The target is an SH3 domain-containing protein from unclassified Candidatus Bathyarchaeota.

Target sequence: MKRQRYRVVKEHRASFPYAMLASEGDEVTVGREDPEMPGWYWCKDGRGIEMWVPSTHLAIDGKKGKFTQDYNSTELDAAVGETVQRLGESLGWIECLNGQWRYGWIPLPKLEHLD

Starting nanobody (VHH), numbered sequentially along the chain: QVQLVETGGGLVQAGGSLRLSCAASGNISNIEIMGWFRQAPGKQRELVAAIFGDRFTIYADSVKGRFTISRDNTKGSVYLQMNSLKPEDTAVYYCAANLVNDPPDQHEYWGRGTQVTVSS

The predicted pose of the binder on its target:
Amino acid sequence: MKRQRYRVVKEHRASFPYAMLASEGDEVTVGREDPEMPGWYWCKDGRGIEMWVPSTHLAIDGKKGKFTQDYNSTELDAAVGETVQRLGESLGWIECLNGQWRYGWIPLPKLEHLD
Amino acid sequence: QVQLVETGGGLVQAGGSLRLSCAASGNISNIEIMGWFRQAPGKQRELVAAIFGDRFTIYADSVKGRFTISRDNTKGSVYLQMNSLKPEDTAVYYCAANLVNDPPDQHEYWGRGTQVTVSS
């Protein structure tokens, strides 16, 4: 069985004090693409929440997007030396669960793969 | 206190299916997160699937598309439907729950585990 664990090598703090929570089939207005992180789009949902959304989670048609899977934009605060389990990867970010059952995204460059 | 009891483990041929059940009892009103972890001999325990509340589900990459977690809110039960089983899915499967307490006293509860063995 392939091991899916990482050690945090650079501190991460969430960039936003809020999160977008979406279910498969939910719609968003798709805005600008992040110039430094290709595939991440600034989207607005029906509640007026604005957030980066990875194209791996959207079917995009012009300025309209529809989620192809559930999405939780929460970022995981993480200190150097913490261990996290990889749940998935999208466009340079790792979906993680830490030892305190906290879920969130961490940028891959802040992580070191463990065997 | 919360008690978790797993059922549904056993021996199955590769390609087969099993359905695990976890019954929670005790003071269960504060359980926010339930999930399944597994541990194979000589391996660290890993998350298989979890459900936050009754809506947000997460899965380990190795089981996506094959396993489905679900929760019966009326019974406080969580289930893991395991399809297309592979020998590498062989492990003890643990039901786990985490209470979100306010103030800061978080409690993590674990079942005793149920063995799943997948023969080639």

All structures here are computed, and every statement about binding is a prediction drawn from the modeled interface, not a measurement.

The first mutant, F52I in the nanobody's CDR2, is predicted to leave binding essentially unchanged. Phe52 rests against the target's Tyr103, and isoleucine keeps that contact, while the binder's Phe56 picks up the target's Tyr71. An aromatic ring therefore seems unnecessary at position 52, where a branched hydrophobic side chain serves about as well. The starting design remains the parent, the best design so far and the basis for each new mutant.

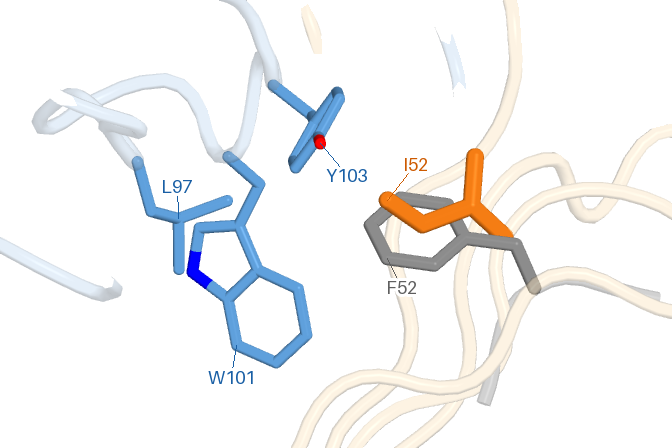
F52I beside the target's Leu97, Trp101 and Tyr103, with the old side chain in gray, the new one in orange and target residues in blue. These views use one predicted model apiece and draw its polar contacts as dashes; the text goes by what most predictions agree on, which may be fewer bonds.

G35S, in CDR1, is predicted to diminish binding. The parent's Gly35 only grazes the target's Trp101, and with serine the model no longer places the nanobody with confidence. Glycine has no side chain, so it may leave room that the tryptophan or the surrounding binder residues need. Gly35 stays.

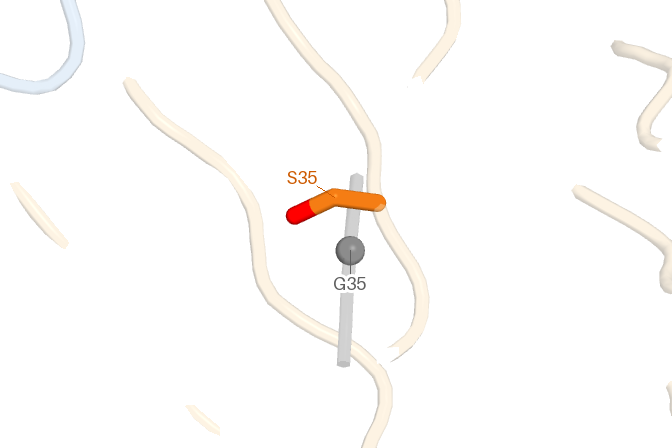
G35S, with no target residue near enough to be drawn.

With F56Y in CDR2, predicted binding diminishes. Phe56 lies against the target's loop residues Asp70 and Asn72 and against Tyr103 on a strand. Tyrosine adds only a hydroxyl, yet the binding arrangement becomes uncertain. The ring may fit too snugly to accept a polar extension, and phenylalanine is retained.

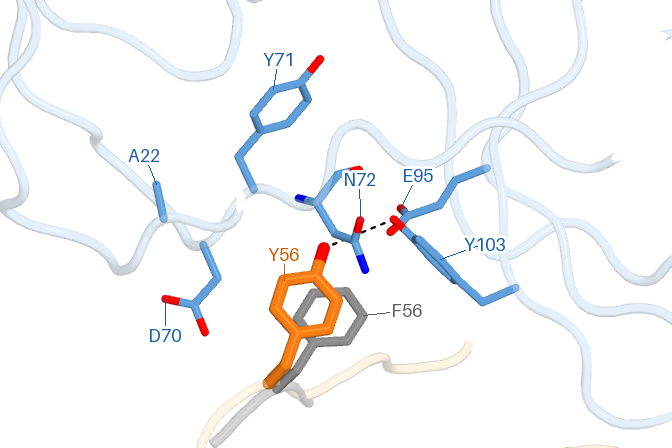
F56Y with the target's Ala22, Asp70, Tyr71, Asn72, Glu95 and Tyr103.

The CDR2 substitution I58G is predicted to diminish binding. In the parent, Ile58 sits against the target's Leu87 and Tyr103, a hydrophobic patch on the strands. The mutant yields no reliable model of the complex. Removing the side chain presumably leaves this patch uncovered and may also loosen the binder's backbone, so the substitution is dropped.

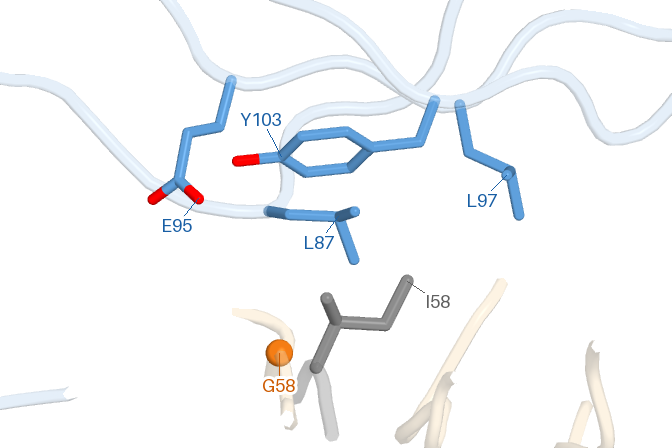
I58G with the target's Leu87, Glu95, Leu97 and Tyr103.

Combining F52Y and I58F in CDR2 lowers predicted binding. Both original residues touch the target's Tyr103, and Ile58 also reaches Leu87. With both enlarged, the nanobody's placement is doubtful. Crowding around Tyr103 is a plausible cause, but neither substitution is tested alone, so the loss cannot be assigned to one of them. Neither is kept.

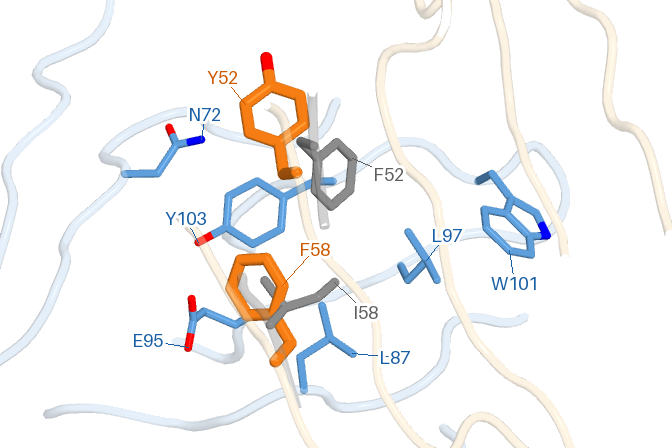
I58F and F52Y with the target's Asn72, Leu87, Glu95, Leu97, Trp101 and Tyr103.

In CDR3, N98F is predicted to diminish binding. Asn98 is one of several binder residues around the target's Trp101, along with Ile33, Phe37, Ala96 and Trp110. Phenylalanine might be expected to suit a tryptophan, but the mutant does not dock convincingly. Its broad, rigid ring may be the wrong shape for the available space. The parent is unchanged.

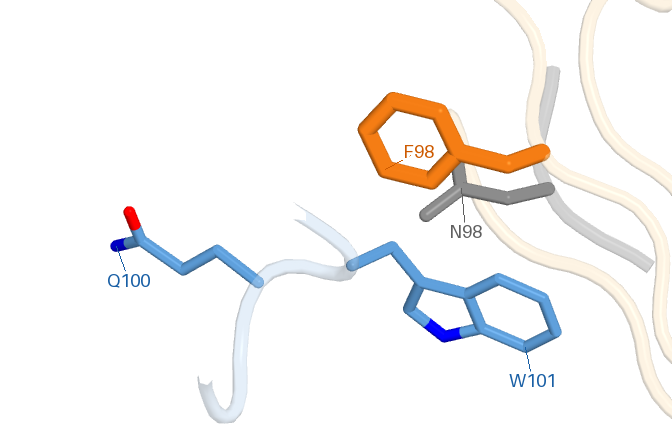
N98F with the target's Gln100 and Trp101.

F56L, back in CDR2, also comes with diminished predicted binding. The parent's contacts with the target's Asp70, Asn72 and Tyr103 give way to an uncertain complex. Leucine is hydrophobic but lacks a flat aromatic face. Together with F56Y, this suggests that the site favors the particular shape and unsubstituted ring of phenylalanine, which stays.

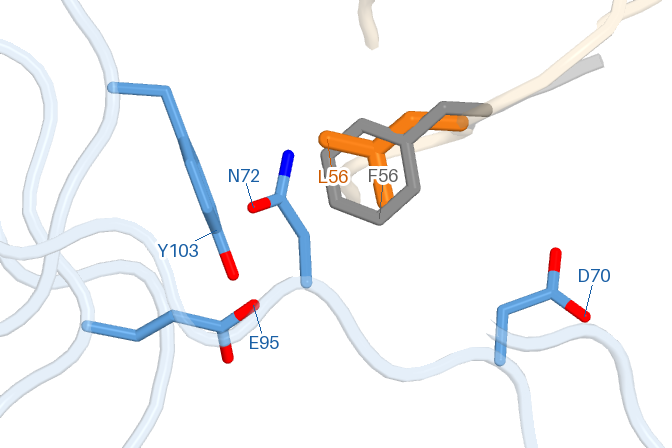
F56L, with the mutant overlaid on the parent's pose, beside the target's Asp70, Asn72, Glu95 and Tyr103.

The CDR2 mutant R55K is predicted to bind about as well as the parent. Arg55 only brushes the target's Asp70, and lysine keeps the positive charge without making any lasting contact. The arginine's guanidinium group appears to contribute little to the interface. The substitution is not adopted.

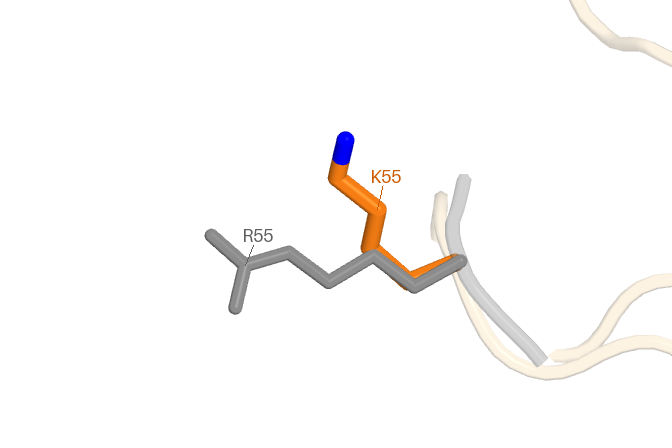
R55K, with no target residue within drawing range.

V100I in CDR3 makes no appreciable difference to predicted binding. Neither valine nor isoleucine engages the target consistently. The extra carbon apparently has no target surface to cover, and the parent keeps Val100.

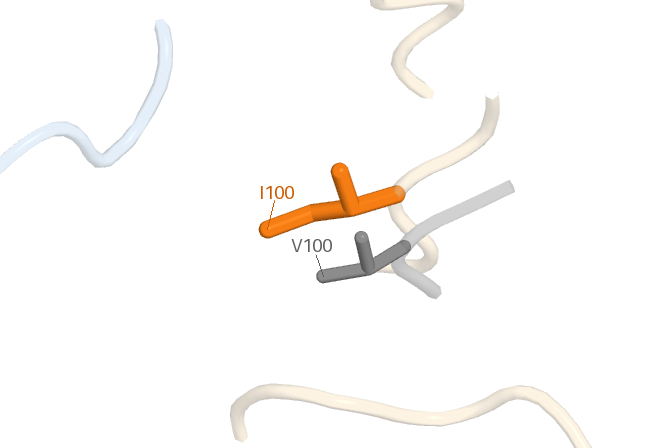
V100I, with no target residue close enough to show.

T57K, in CDR2, is predicted to boost binding. Thr57 makes only a glancing contact with the target's Asp70, and Lys57 has no persistent partner, so direct contacts do not explain the gain. Longer-range attraction to the acidic Asp70 is possible, as is an effect on how the neighboring Phe56 and Ile58 are presented. The T57K mutant becomes the parent.

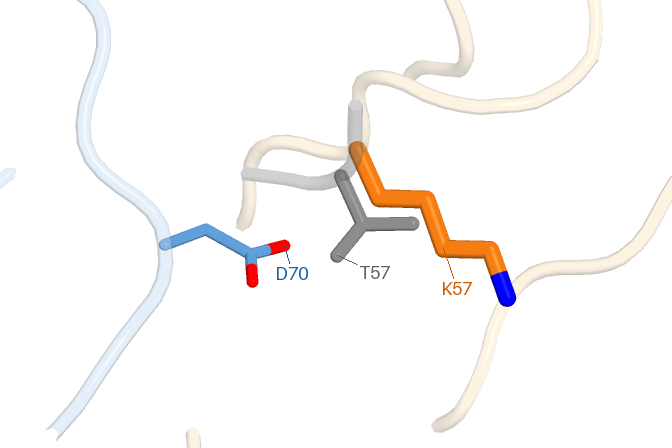
T57K beside the target's Asp70.

On this new parent, the CDR2 pair F52M and I58R is predicted to diminish binding. Phe52 now only skims the target's Leu97, Trp101 and Tyr103, whereas Met52 settles against Tyr103. Arg58 keeps the contact with Leu87, forms a salt bridge with Glu95 and hydrogen-bonds to the backbone of Asp70, but it gives up Tyr103. The binder's Phe56 also gains the target's Tyr71, and its Gln106 gains Arg102.

Against these additions, framework hydrogen bonds disappear: the backbone bond from the binder's Leu47 to the target's Gln85, and the bond from its Lys64 to the backbone of Leu87. The nanobody may have shifted to accommodate the new side chains at the framework's expense. The separate effects of the substitutions are unknown, and both are discarded.

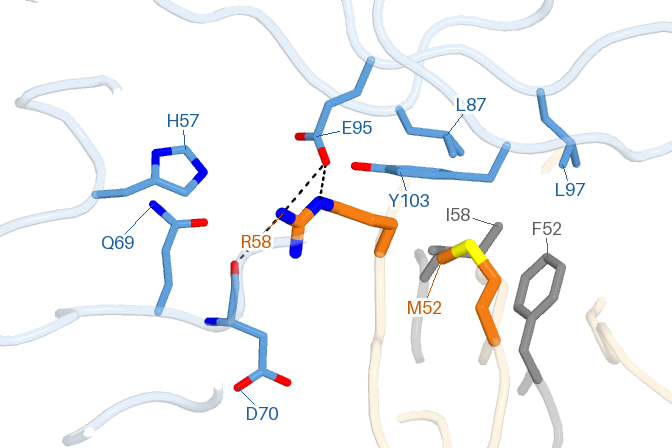
I58R and F52M with the target's His57, Gln69, Asp70, Leu87, Glu95, Leu97 and Tyr103.

Predicted binding holds steady with Q106R in CDR3. Gln106 lightly touches the target's Gln100 and Arg102. The new arginine brings its positive charge close to that of Arg102, with no evident net cost, perhaps because flexible side chains at the edge of an interface can remain solvated. The T57K design is still the parent.

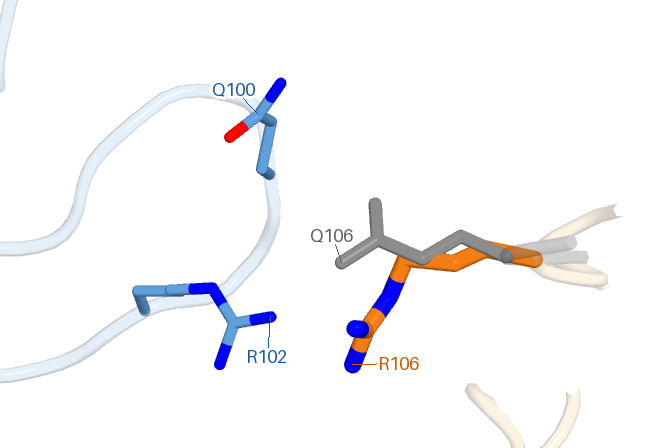
Q106R with the target's Gln100 and Arg102.

The CDR1 substitution G35N is predicted to diminish binding sharply. Where glycine sits at the margin of the target's Trp101, asparagine leaves the complex without a dependable arrangement. It is larger than serine and carries a larger penalty, which fits the idea that there is little room here, although both replacements also add polarity. Glycine is kept.

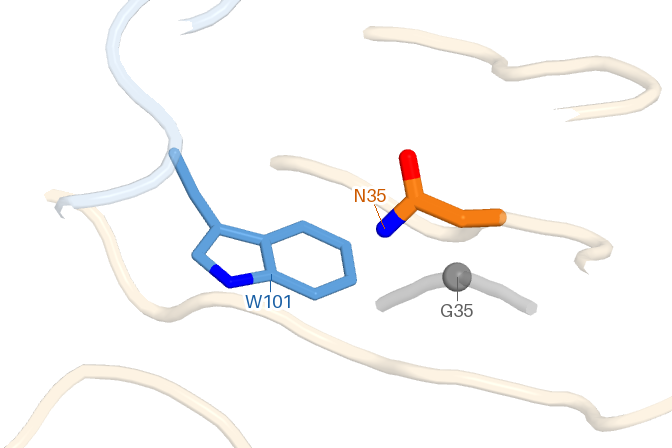
G35N beside the target's Trp101.

E108Y, in CDR3, is predicted to diminish binding. Glu108 both lies against the target's Trp101 and hydrogen-bonds to it. Tyrosine still touches Trp101, adds contact with Gln100 and hydrogen-bonds to the backbone of Gly99 and Gln100, but the bond to the tryptophan is gone. A well-placed acceptor for the indole NH seems to be worth more than these new loop contacts, so Glu108 stays.

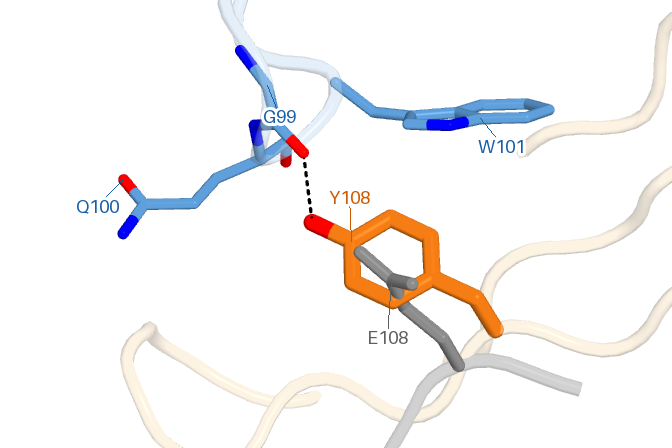
E108Y with the target's Gly99, Gln100 and Trp101.

Together, N98L and Q106R in CDR3 are predicted to boost binding substantially. Leu98 takes over the contact with the target's Trp101, replacing a polar amide with a hydrophobic surface. Arg106, still near the like-charged Arg102, now hydrogen-bonds to the backbone of Gln100, and the binder's Asp61 gains a contact with the target's Lys2.

Q106R alone made little difference on the same parent, so the gain appears to require Leu98, either by itself or in cooperation with the arginine. Leucine probably complements the indole better than asparagine while avoiding the bulk and rigidity of phenylalanine. Both substitutions pass into the new parent.

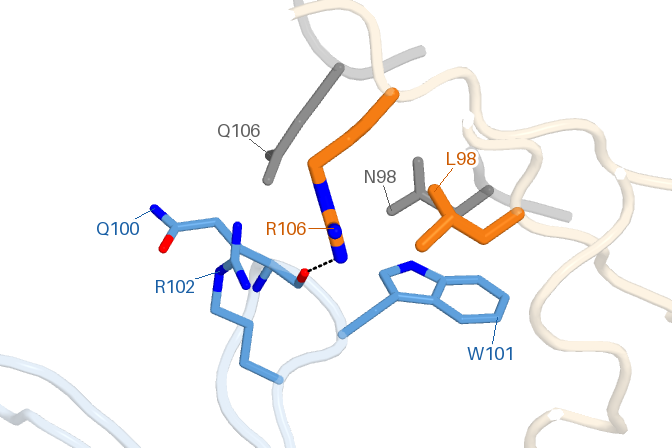
Q106R and N98L with the target's Gln100, Trp101 and Arg102.

For R55G in CDR2, the prediction is a boost in binding. Arg55 has only fleeting contact with the target's Ser23 and Asp70, glycine has no regular contact, and the binder's Asp61 loses its touch on Lys2. The contacts thus offer no explanation. Since lysine here was neutral earlier, glycine may help by removing a long, charged side chain or by easing the turn that leads into Phe56. This mutant is now the parent.

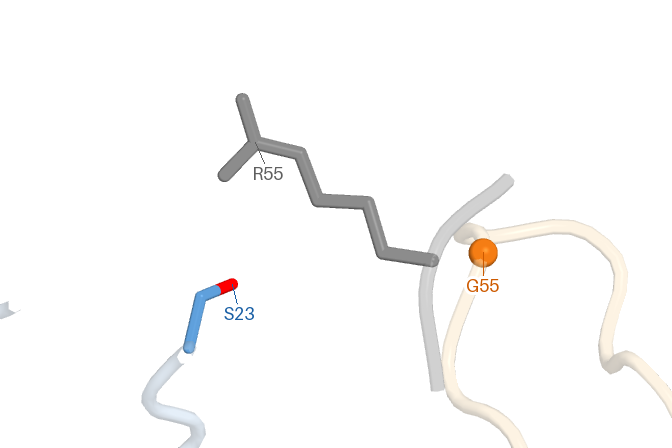
R55G beside the target's Ser23.

Pairing Y59H in CDR2 with A96S in CDR3 is predicted to diminish binding. Histidine, like Tyr59, only grazes the target's Leu87. Ser96 keeps alanine's contact with Trp101, but the binder's Trp110 loses its own contact with that residue. A hydroxyl in this largely hydrophobic pocket could disturb the fit, though a contribution from His59 cannot be excluded. Neither substitution is carried forward.

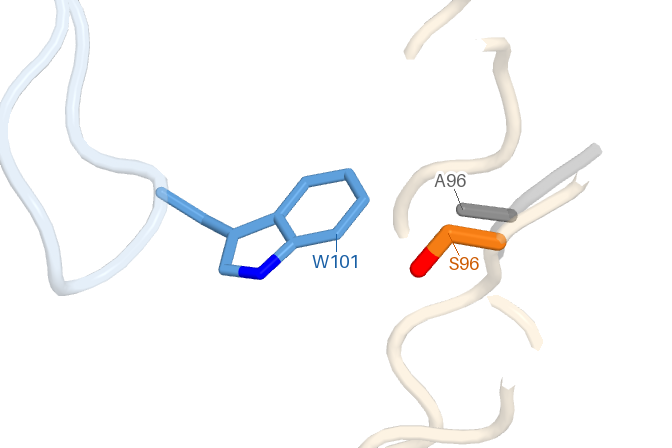
A96S beside the target's Trp101.

The CDR3 double mutant L99I and P103D is predicted to bind much as the parent does. Neither position has a sustained contact with the target before or after. Even exchanging a proline for a charged residue has little apparent effect in this pair, suggesting a tolerant stretch of the loop. The parent stays as it is.

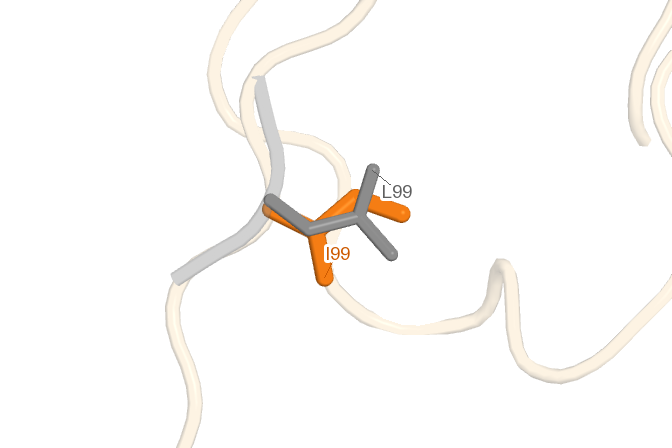
L99I, with no target residue near enough to appear.

Y59L in CDR2 combined with L98R in CDR3 is predicted to diminish binding severely. Position 59 remains in marginal contact with the target's Leu87. Arg98 still touches Trp101, and it reaches Gln100 and hydrogen-bonds to its backbone, but it also brings positive charge near the target's Arg102. Meanwhile, the binder's Arg106 loses its bond to Gln100, and Glu108 loses its bond to Trp101. These changes point toward Arg98 disrupting the tryptophan site, although its effect is not separated from that of Y59L. Both are rejected.

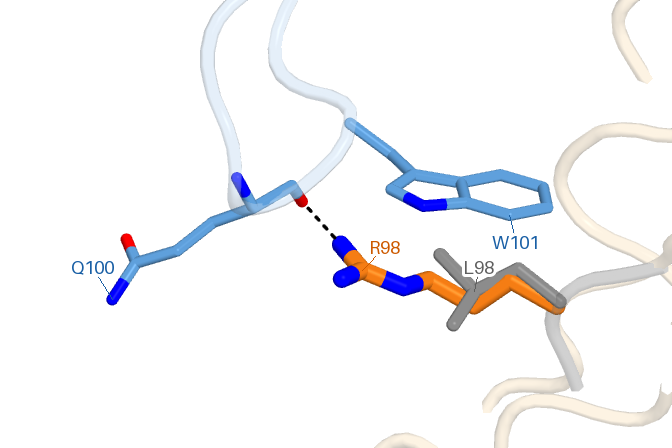
L98R with the target's Gln100 and Trp101.

The best design overall carries R55G, T57K, N98L and Q106R. It is predicted to bind far better than the starting nanobody, and its interface is modeled with confidence.

Final sequence: QVQLVETGGGLVQAGGSLRLSCAASGNISNIEIMGWFRQAPGKQRELVAAIFGDGFKIYADSVKGRFTISRDNTKGSVYLQMNSLKPEDTAVYYCAALLVNDPPDRHEYWGRGTQVTVSS

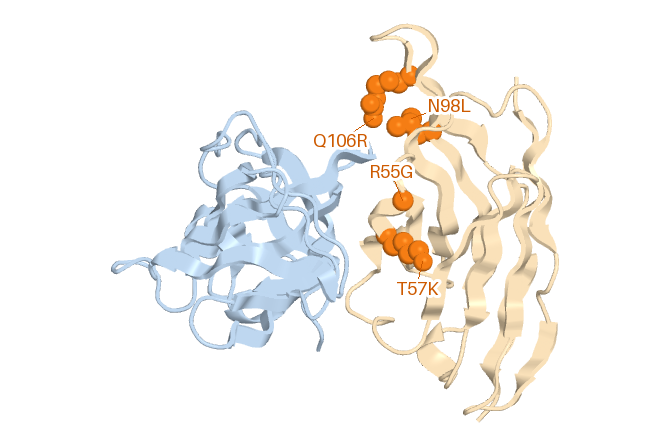
The whole final complex, with the target in pale blue, the binder in pale orange and the side chains that differ from the start as orange spheres.

Above all, the predictions favor a close-fitting, mostly hydrophobic pocket for the target's Trp101. The binder builds it from Ile33, Phe37, Ala96, Leu98 and Trp110, with Glu108 supplying a hydrogen bond to the tryptophan. Position 98 does best with a medium-sized aliphatic side chain, and position 35 with glycine. Beside the pocket, Arg106 reaches the backbone of the target's Gln100, though it shows no predicted benefit alone.

The other main patch is the target's Leu87, Leu97 and Tyr103, together with nearby Asn72. Here the models favor phenylalanine at binder position 56 and a branched hydrophobic residue, isoleucine, at 58, while position 52 accepts either phenylalanine or isoleucine. Glycine at 55 and lysine at 57 improve predicted binding without steady contacts of their own. The framework completes the interface: Gln44 and Arg45 meet the target's Arg5, Leu47 engages Gln85 and Leu97, Asp61 pairs with Arg86, and Lys64 binds Glu95 and the backbone of Leu87.

The predictions argue against serine or asparagine at 35, tyrosine or leucine at 56, glycine at 58, phenylalanine at 98 and tyrosine at 108. More tentatively, because these were tested only in pairs, they discourage larger residues at 58, serine at 96 and arginine at 98. New contacts do not appear to pay when they cost the hydrogen bond to Trp101 or those made by the framework, and the changes tried at the noncontacting CDR3 positions 99, 100 and 103 offer no predicted gain.